Interviewer: What chemical problem does this site on the target pose?

Designer: It asks for two things at once. The target is a BrnT family toxin from Pseudomonas, and the patch in question mixes greasy side chains, such as Ile45, Phe73 and Val80, with strand and loop backbone whose polar groups want hydrogen-bonding partners. Acidic residues, Glu47, Asp49 and Glu99, sit among them. A binder has to cover the grease without leaving the polar groups unsatisfied.

Interviewer: Here are the two chains, with residues numbered sequentially along each, so the binder's numbers are not a standard antibody scheme.
Target, BrnT family toxin: MLIIYCGYDNRIRITYDPAKDACNVEERGLPFALVRDFEWSTALILEDDRFGYGKCRYRAMGYIGVRLHVVVFTPRGDAVHVISLRKANKREVKNYDQETQP
Starting binder, a nanobody: QVQLQESGGGLVQAGGSLRLSCAKSGRAFSLNDMGWFRQAPGKEREFVAAIRLIFGTTNYADSVKGRFTILRDKGMNTAYLQMNSLEPEDTAVYYCAATNAFTNDLSDAQFWGQGTQVTVSS

Designer: One caution: the structures are models, and every effect on binding mentioned here comes from a computed score of the interface, not from an experiment. The starting nanobody is the first reference.

Interviewer: Begin in CDR1, with Ser30→Tyr. Does the variant still hold onto the target as well as before?

Designer: No, it is predicted to hold on less well, so the reference stays. Ser30 of the binder pairs backbone to backbone with the target's Ala43, its side chain hydrogen-bonds to the backbone of Ile45, and it packs against Leu44 and Ile45. With Tyr30 the model finds no placement it can trust. The likely reason is size: a bulky ring replaces a very small side chain in a close-fitting spot.

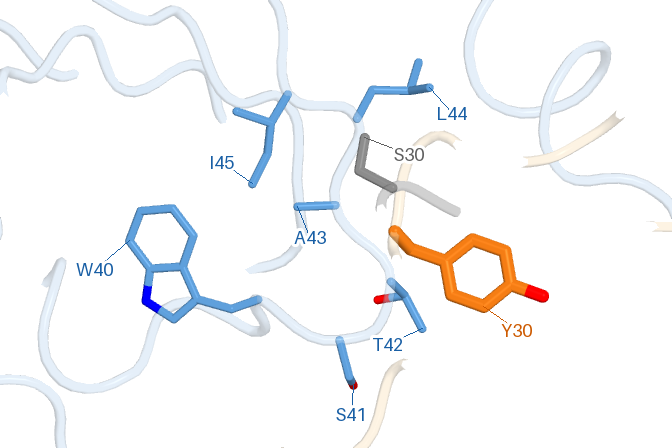
Ser30→Tyr, with the old side chain in gray, the new one in orange and target residues Trp40 to Ile45 in blue. Each close-up shows one of several predicted models, with close polar atoms joined by dashes; only those that persist from model to model count as bonds in the text.

Interviewer: Round two spreads across the loops: Asp33→Ala + Gly56→Asp + Thr58→Pro + Asn104→Ser. Does affinity improve?

Designer: Yes, predicted affinity improves, and all four swaps carry forward into a new reference. The contacts don't say why. Positions 33, 56 and 58 have no steady contact with the target before or after, and Asn104 gives up only faint touches on Tyr5, Tyr8 and Asn10. Elsewhere, the binder's Arg72 gains a hydrogen bond to Tyr58 and its Lys74 now packs on Glu47. Nothing here separates the four swaps, so none can take the credit.

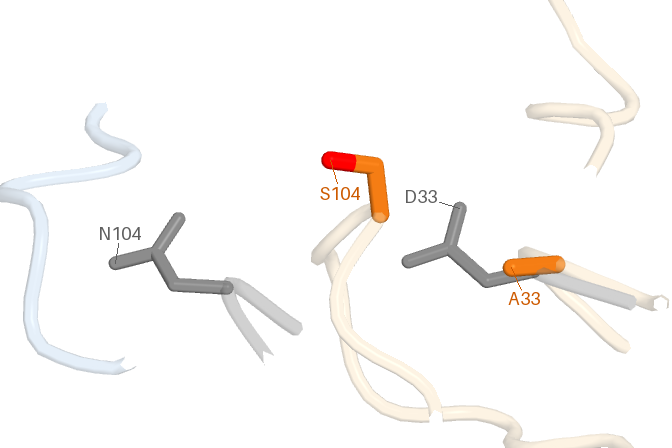
Asn104→Ser and Asp33→Ala, with the old binder laid onto the new pose; no target residue lies close enough to be drawn.

Interviewer: What is Phe29→Val + Ser30→Tyr + Asn100→Ile likely to do to binding?

Designer: Likely diminish it, and by a lot in the prediction; the reference stays. In the reference, Phe29 packs on the target's Thr42 and Thr100, Ser30 bonds with Ala43 and Ile45, and Asn100 in CDR3 hydrogen-bonds to the backbone of Ser41. The variant has no reliable modelled pose, so none of those contacts can be counted on. One plausible factor is polarity, since Ile100 has no side-chain group to replace Asn100's hydrogen bond.

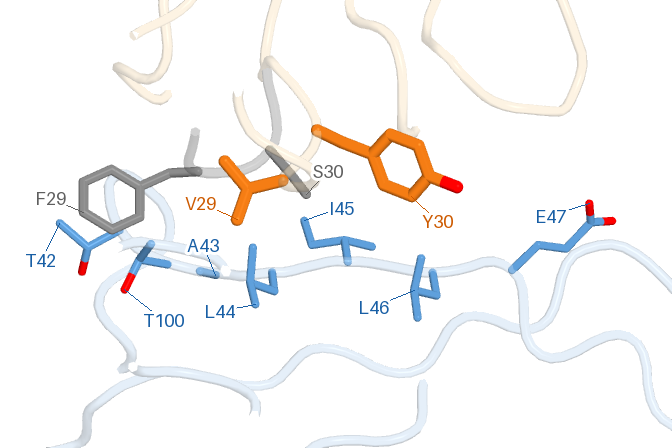
Ser30→Tyr and Phe29→Val, with the variant laid onto the earlier design's pose, near target residues Thr42 to Glu47 and Thr100.

Interviewer: Does Phe29→Trp + Phe102→Tyr + Ser107→Arg strengthen or weaken the complex with the target?

Designer: It weakens it, by the model's estimate, and the reference is unchanged. Trp29 still packs on Thr42 but loses Thr100. In CDR3, Phe102 sits on the target's Ile12 and Trp40, while Tyr102 packs on Asp9 instead. Position 107 touches nothing steadily either way. The lost greasy contact at 102 may matter, though the three swaps can't be told apart.

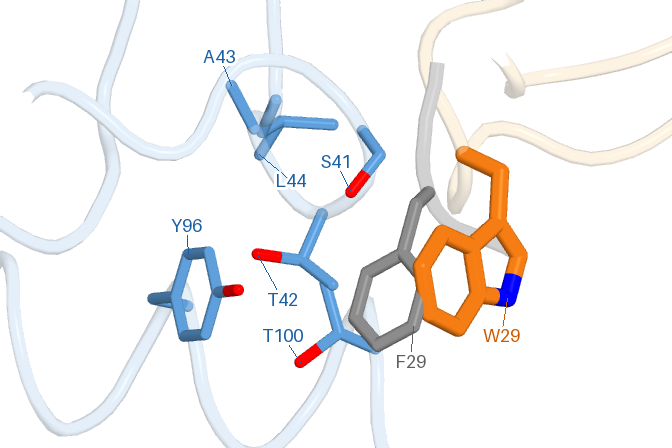
Phe29→Trp near target residues Ser41 to Leu44, Tyr96 and Thr100.

Interviewer: If Arg27→Ala + Phe29→Val + Ile54→Leu + Phe55→Asn were made, would you call the result a stronger or weaker binder?

Designer: Weaker, and far weaker as predicted, so the reference stays. Arg27 forms a salt bridge with the target's Glu99 and hydrogen-bonds to the backbone of Gln98; Phe29 covers Thr42 and Thr100. In CDR2, Ile54 packs on Trp40, Ile45 and Phe73, and Phe55 on Pro75, Asp78, Ala79 and Val80. The model can't place the variant with any assurance. My inference is that too much goes at once: Ala27 has no charge to offer Glu99, and Asn55 puts a polar group where a greasy ring was.

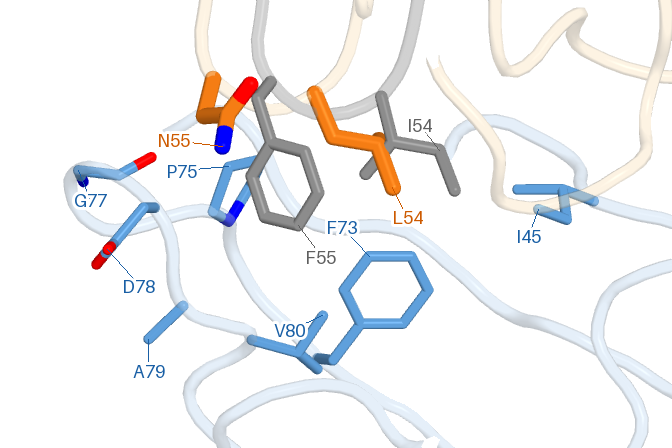
Ile54→Leu and Phe55→Asn near target residues Ile45, Phe73, Pro75 and Gly77 to Val80.

Interviewer: Arg27→Trp + Ser30→Ala + Asn32→Gln + Asp105→Pro. Does that variant hold on as well as the reference?

Designer: No, it is expected to hold on less well, and the reference remains. Trp27 gains packing on the target's Leu44, Leu46 and Met61 and still lies against Glu99, but the salt bridge and the hydrogen bond to Gln98 are gone. Ala30 keeps the backbone pairing with Ala43 and the packing on Ile45, yet loses the side-chain bond to Ile45's backbone. Gln32 grazes Trp40 and Ser41 just as Asn32 does, and Pro105 drops a faint touch on Leu2. Lost polar partners probably outweigh the added grease, but the swaps come as a set.

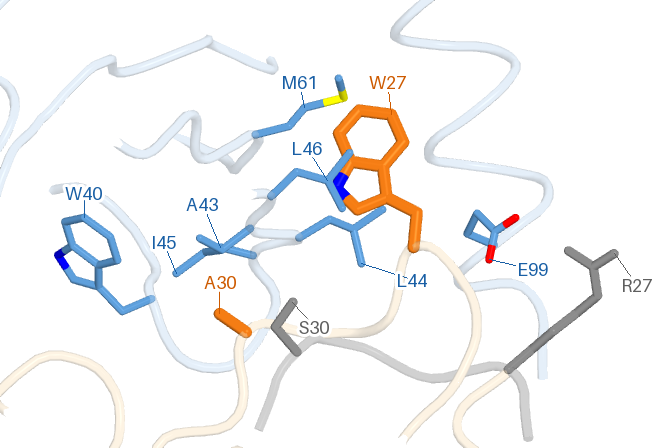
Ser30→Ala and Arg27→Trp near target residues Trp40, Ala43 to Leu46, Met61 and Glu99.

Interviewer: Tell me whether Phe29→Met + Ser30→Leu + Asn100→Thr + Ser107→Pro improves affinity.

Designer: No, predicted affinity drops sharply, and the reference stays. The swaps put at risk Phe29's packing on Thr42 and Thr100, Ser30's bonds to Ala43 and Ile45, and Asn100's bond to Ser41's backbone. Ser107 has no steady contact to lose. No dependable pose emerges for the variant. Leu30 is larger than serine and can't make its side-chain hydrogen bond, which may be part of the trouble.

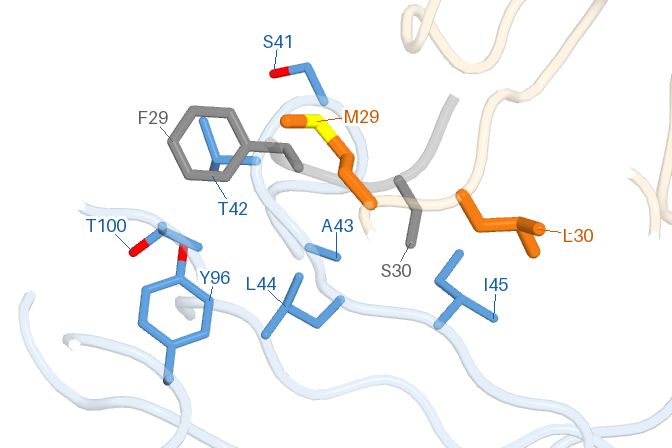
Phe29→Met and Ser30→Leu near target residues Ser41 to Ile45, Tyr96 and Thr100.

Interviewer: What would Ile54→Met + Asn100→Gln + Thr103→Gln likely do?

Designer: Likely diminish binding, according to the prediction, so the reference is kept. Met54 still packs on Trp40 and Phe73 but loses Ile45. Gln100 keeps the hydrogen bond to Ser41's backbone and packs on that residue too, while Gln103 merely brushes Ile12. The whole pose shifts, and the contacts don't show which swap is responsible.

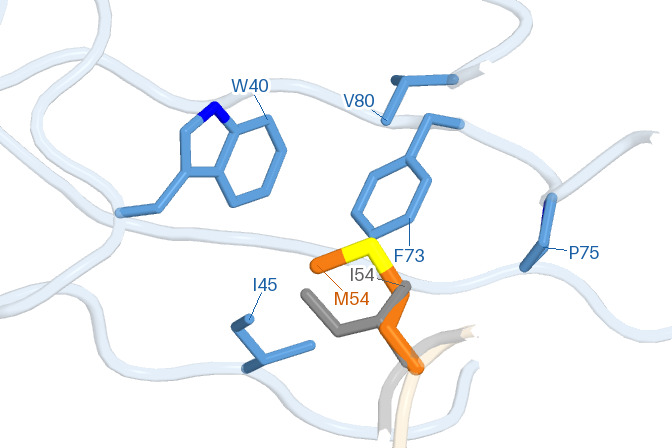
Ile54→Met near target residues Trp40, Ile45, Phe73, Pro75 and Val80.

Interviewer: Does Phe55→Tyr + Ala101→Asp + Phe102→Trp strengthen or weaken the complex?

Designer: It weakens it greatly in the model, and the reference stays. That is despite new contacts. Tyr55 hydrogen-bonds to the backbone of the target's Arg13 and packs on Ile12, keeping Asp78 and Ala79 but losing Pro75 and Val80. Trp102 holds Ile12 and Trp40 and adds Ser41, and the binder's Thr103 reaches Asn10. Asp101 loses Ala101's light touch on Ser41. The contacts alone don't account for so large a drop.

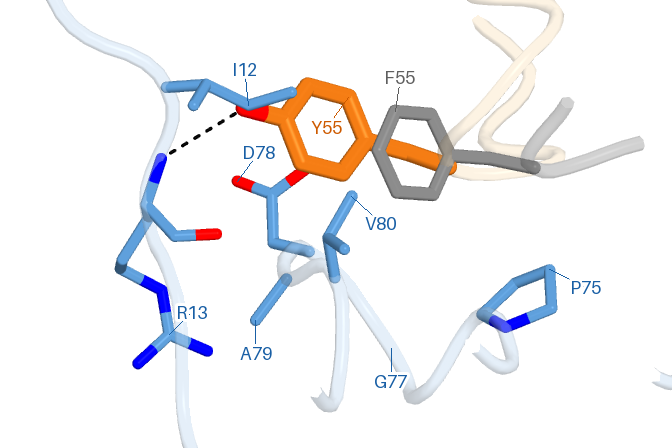
Phe55→Tyr near target residues Ile12, Arg13, Pro75 and Gly77 to Val80.

Interviewer: And with Phe29→Arg + Ile54→Leu + Phe55→Leu + Phe102→His, a stronger or weaker binder?

Designer: Weaker, by a wide predicted margin; the reference is untouched. All four positions are greasy contacts in the reference: Phe29 on Thr42 and Thr100, Ile54 on Trp40, Ile45 and Phe73, Phe55 along Pro75 to Val80, and Phe102 on Ile12 and Trp40. The model gives no usable pose for the replacements. Arg29 and His102 bring polarity to places that hold aromatic rings, a likely though unproven cause.

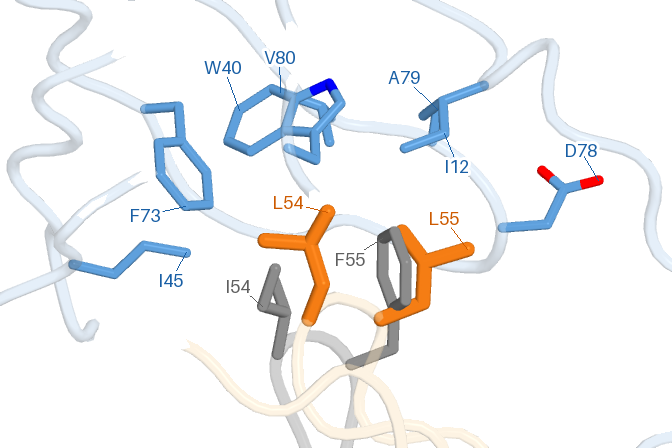
Phe55→Leu and Ile54→Leu near target residues Ile12, Trp40, Ile45, Phe73 and Asp78 to Val80.

Interviewer: Now a single swap, Phe29→Leu. Does it hold on as well as before?

Designer: No, less well in the prediction, and the reference stays. Leu29 packs on the same two target residues, Thr42 and Thr100, so the list of partners doesn't explain the loss. Leucine is smaller and has no aromatic ring, so it may simply cover them less fully. Because nothing else changes, this result belongs to position 29 itself.

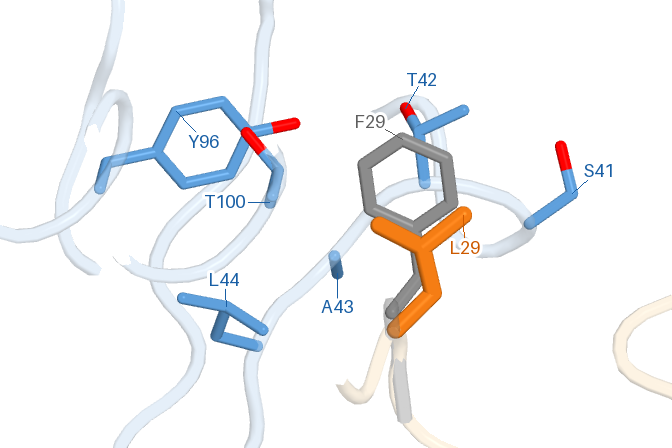
Phe29→Leu near target residues Ser41 to Leu44, Tyr96 and Thr100.

Interviewer: Does Phe29→Gln + Asn100→Leu + Phe102→Tyr + Asp105→Trp improve affinity?

Designer: No, affinity is predicted to fall steeply, leaving the reference in place. Phe29's packing on Thr42 and Thr100, Asn100's bond to Ser41 and Phe102's packing on Ile12 and Trp40 are all disturbed together; Asp105 only grazes Leu2. The variant's pose can't be relied on. Gln29 is polar where a ring was, and Leu100 can't hydrogen-bond through its side chain, so either could contribute.

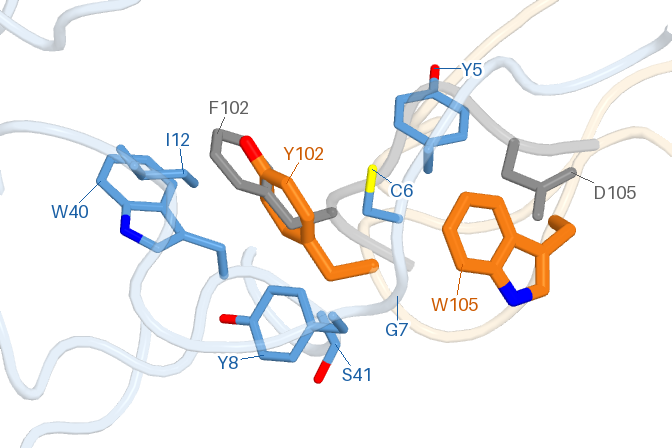
Phe102→Tyr and Asp105→Trp near target residues Tyr5 to Tyr8, Ile12, Trp40 and Ser41.

Interviewer: What's Ala28→Thr, in CDR1, likely to do to binding?

Designer: Likely enhance it, the model says, and Thr28 joins the reference. Both Ala28 and Thr28 only skim the target's Leu44 and Glu99. The visible change is next door, where the binder's Ser30 now packs on Leu44 as well. Thr28 may help settle the loop, but the contacts don't prove that. The predicted gain does belong to this swap, as it is made alone.

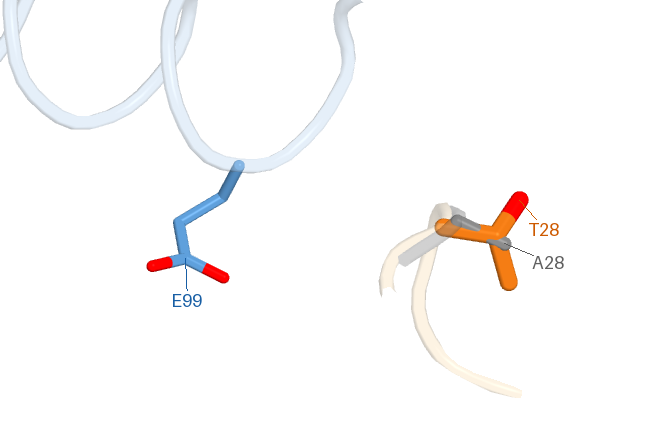
Ala28→Thr near target residue Glu99.

Interviewer: Does Ser107→Asp, in CDR3, strengthen or weaken the complex?

Designer: It weakens it, as computed, so the reference stays. Neither Ser107 nor Asp107 has a steady contact with the target. The changes lie elsewhere: Arg27 no longer packs on Glu99, Ser30 loses Leu44, and Ile54 trades Trp40 for Tyr58. How a swap at 107 leads to that isn't clear from the contacts.

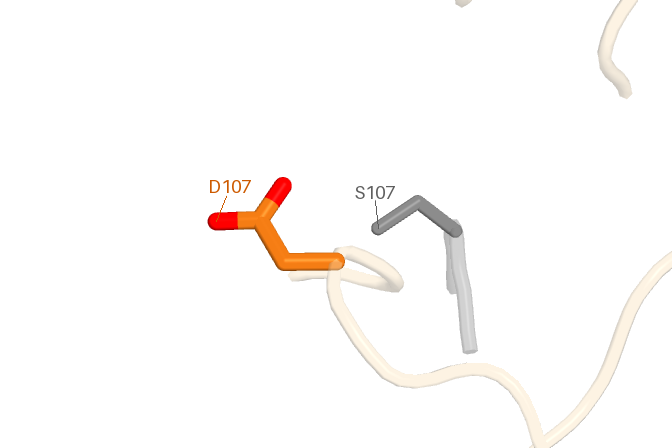
Ser107→Asp, with no target residue close enough to be drawn.

Interviewer: If Phe102→Tyr were made by itself, would the binder be stronger or weaker?

Designer: Weaker, by prediction, and Phe102 stays in the reference. Tyr102 keeps Ile12 and Trp40 and adds Asn10, while the binder's Phe55 also reaches Ile12. So the loss comes without any missing partner. The added hydroxyl makes the ring more polar, which may suit this greasy spot less well.

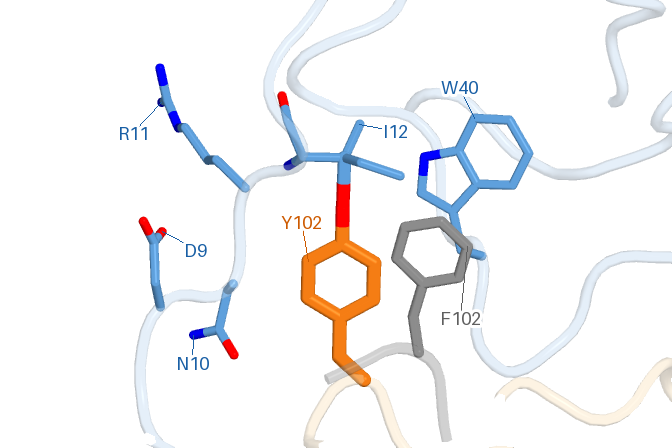
Phe102→Tyr near target residues Asp9 to Ile12 and Trp40.

Interviewer: Thr28→Asn + Phe29→Asn + Phe55→Leu + Asn100→Gly. Does this variant hold on as well?

Designer: No, it is predicted to hold on far less well, and the reference is kept. At stake are Thr28's light touches on Leu44 and Glu99, Phe29's packing on Thr42 and Thr100, Phe55's cover over Pro75, Asp78, Ala79 and Val80, and Asn100's bond to Ser41. The model has no credible pose for the set. Gly100 has no side chain to make that bond, and Asn29 is small and polar; both are plausible contributors.

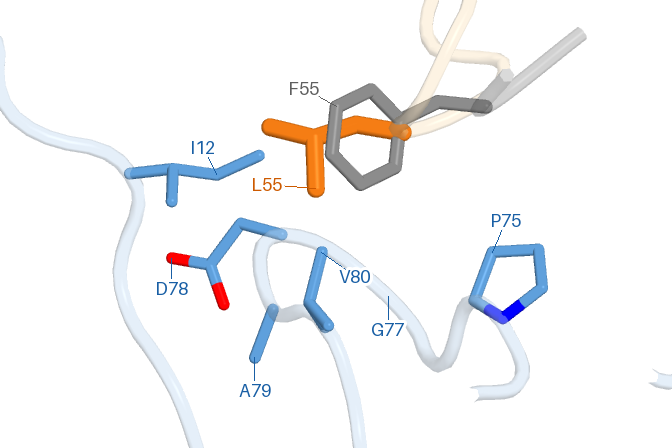
Phe55→Leu near target residues Ile12, Pro75 and Gly77 to Val80.

Interviewer: Does Leu53→Phe, in CDR2, improve affinity?

Designer: No, predicted affinity is steady, and the reference keeps Leu53. Leu53 has no steady contact, and Phe53 only skims the target's Tyr58. Neighbouring Ile54 gains packing on Tyr58, with no clear benefit overall.

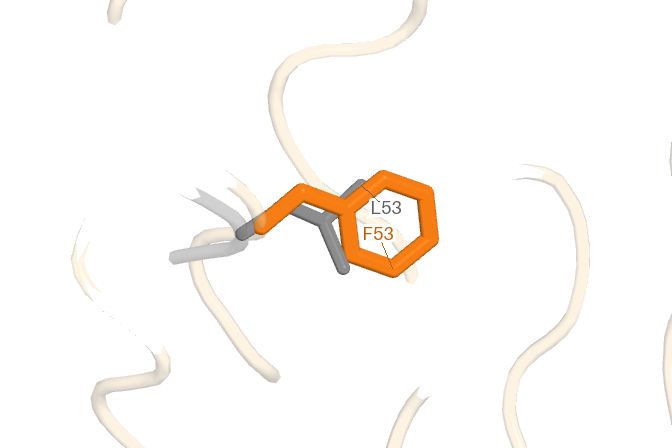
Leu53→Phe, with no target residue close enough to be drawn.

Interviewer: What is Asn32→Ile + Arg52→His + Leu53→Phe likely to do?

Designer: Likely enhance binding, in the model's view, and all three swaps enter the reference. Ile32 keeps a faint touch on Ile45 but gives up those on Trp40 and Ser41. His52, like Arg52, makes no steady contact. Phe53 now hydrogen-bonds through its backbone to Tyr58. Ile54 moves from Trp40 to Tyr58, Phe102 gains Val80 as Phe55 loses it, and Arg72 drops its bond to Tyr58. Since Leu53→Phe alone is neutral against the previous reference, the gain seems to need Ile32, His52 or the combination.

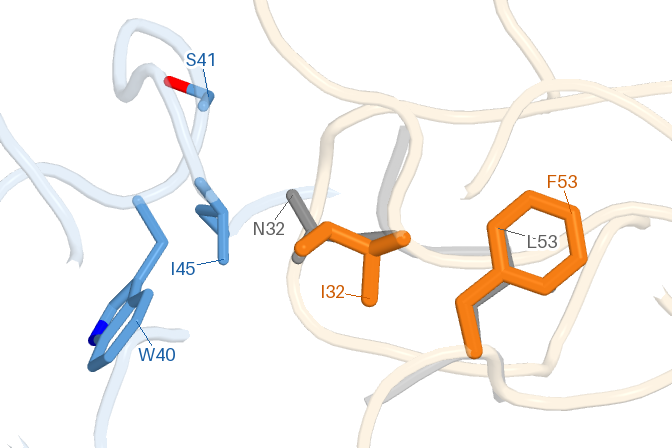
Asn32→Ile and Leu53→Phe near target residues Trp40, Ser41 and Ile45.

Interviewer: Does Ser30→Lys + Asn100→Asp + Thr103→Ser strengthen or weaken the complex?

Designer: It weakens it severely, on the prediction, so the reference stands. Lys30 loses Ser30's bonds to Ala43 and Ile45 and only grazes Ile45. Asp100 no longer touches Ser41, and Ser103 finds just faint touches on Ile4 and Tyr8. The pose shifts, taking Phe29 off Thr42 and Thr100 and Ile54 off Ile45. A long, charged side chain in serine's snug place is a likely culprit, though not an isolated one.

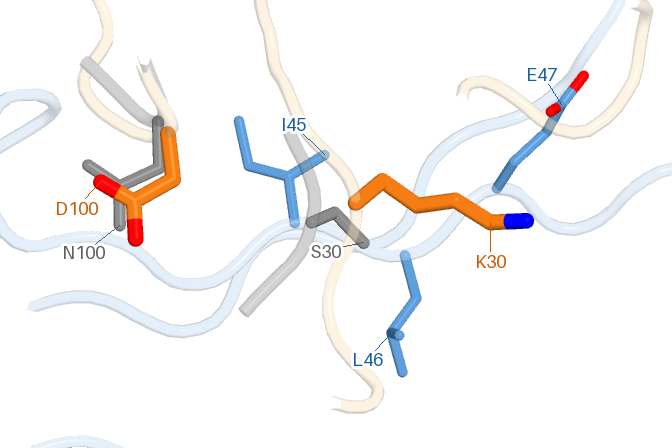
Ser30→Lys and Asn100→Asp, with the old binder laid onto the new pose, near target residues Ile45 to Glu47.

Interviewer: Which design comes out on top?

Designer: The reference that took in Ile32, His52 and Phe53. It also carries Thr28, Ala33, Asp56, Pro58 and Ser104, and it is predicted to bind far better than the starting nanobody. Whether it really binds is unknown.
Best design: QVQLQESGGGLVQAGGSLRLSCAKSGRTFSLIAMGWFRQAPGKEREFVAAIHFIFDTPNYADSVKGRFTILRDKGMNTAYLQMNSLEPEDTAVYYCAATNAFTSDLSDAQFWGQGTQVTVSS

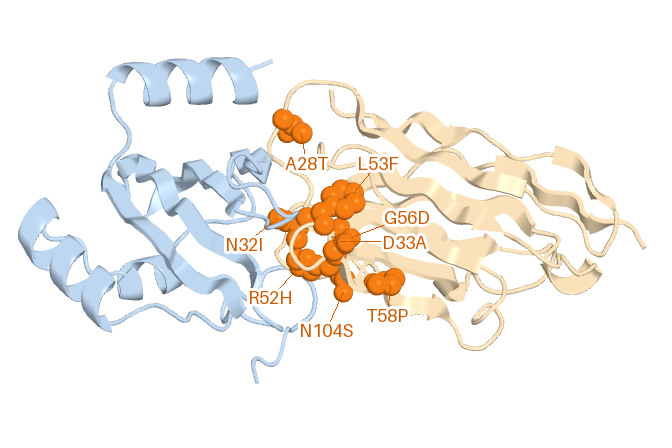
The whole final complex, with the target in pale blue, the binder in pale orange and the side chains that differ from the start as orange spheres.

Interviewer: So what does this target want from a binder?

Designer: The predictions favor a greasy core with polar contacts around it. Phenylalanine is the best side chain tried at 29, against Thr42 and Thr100, and at 102, against Ile12, Trp40 and Val80. Single swaps to Leu29 and Tyr102 both lose ground, so even close relatives fall short.

Ile54, over Ile45, Tyr58 and Phe73, and Phe55, over Pro75, Asp78 and Ala79, also look worth keeping. Every replacement tried there sits in a losing set, but always with other swaps, so that advice is softer.

Position 30 favors a small side chain that can hydrogen-bond. Serine meets Ala43 and Ile45; tyrosine loses on its own, and alanine, leucine and lysine lose in company. Asn100 is best left to bond with Ser41's backbone, though Gln100 keeps that bond in a set that still loses. Arg27 suits acidic Glu99, again with only grouped evidence. Lys74, which forms a salt bridge with Asp49, and Met76, on Ile45 and Tyr58, belong to the modelled interface but are never varied.

Positions with little or no contact count too. Thr28 helps by itself, while Asp107 hurts by itself. The predictions advise against bulk or charge at 30, polar replacements for the core rings, and changing several contact residues at once. They also warn that a longer list of contacts doesn't guarantee a stronger predicted binder.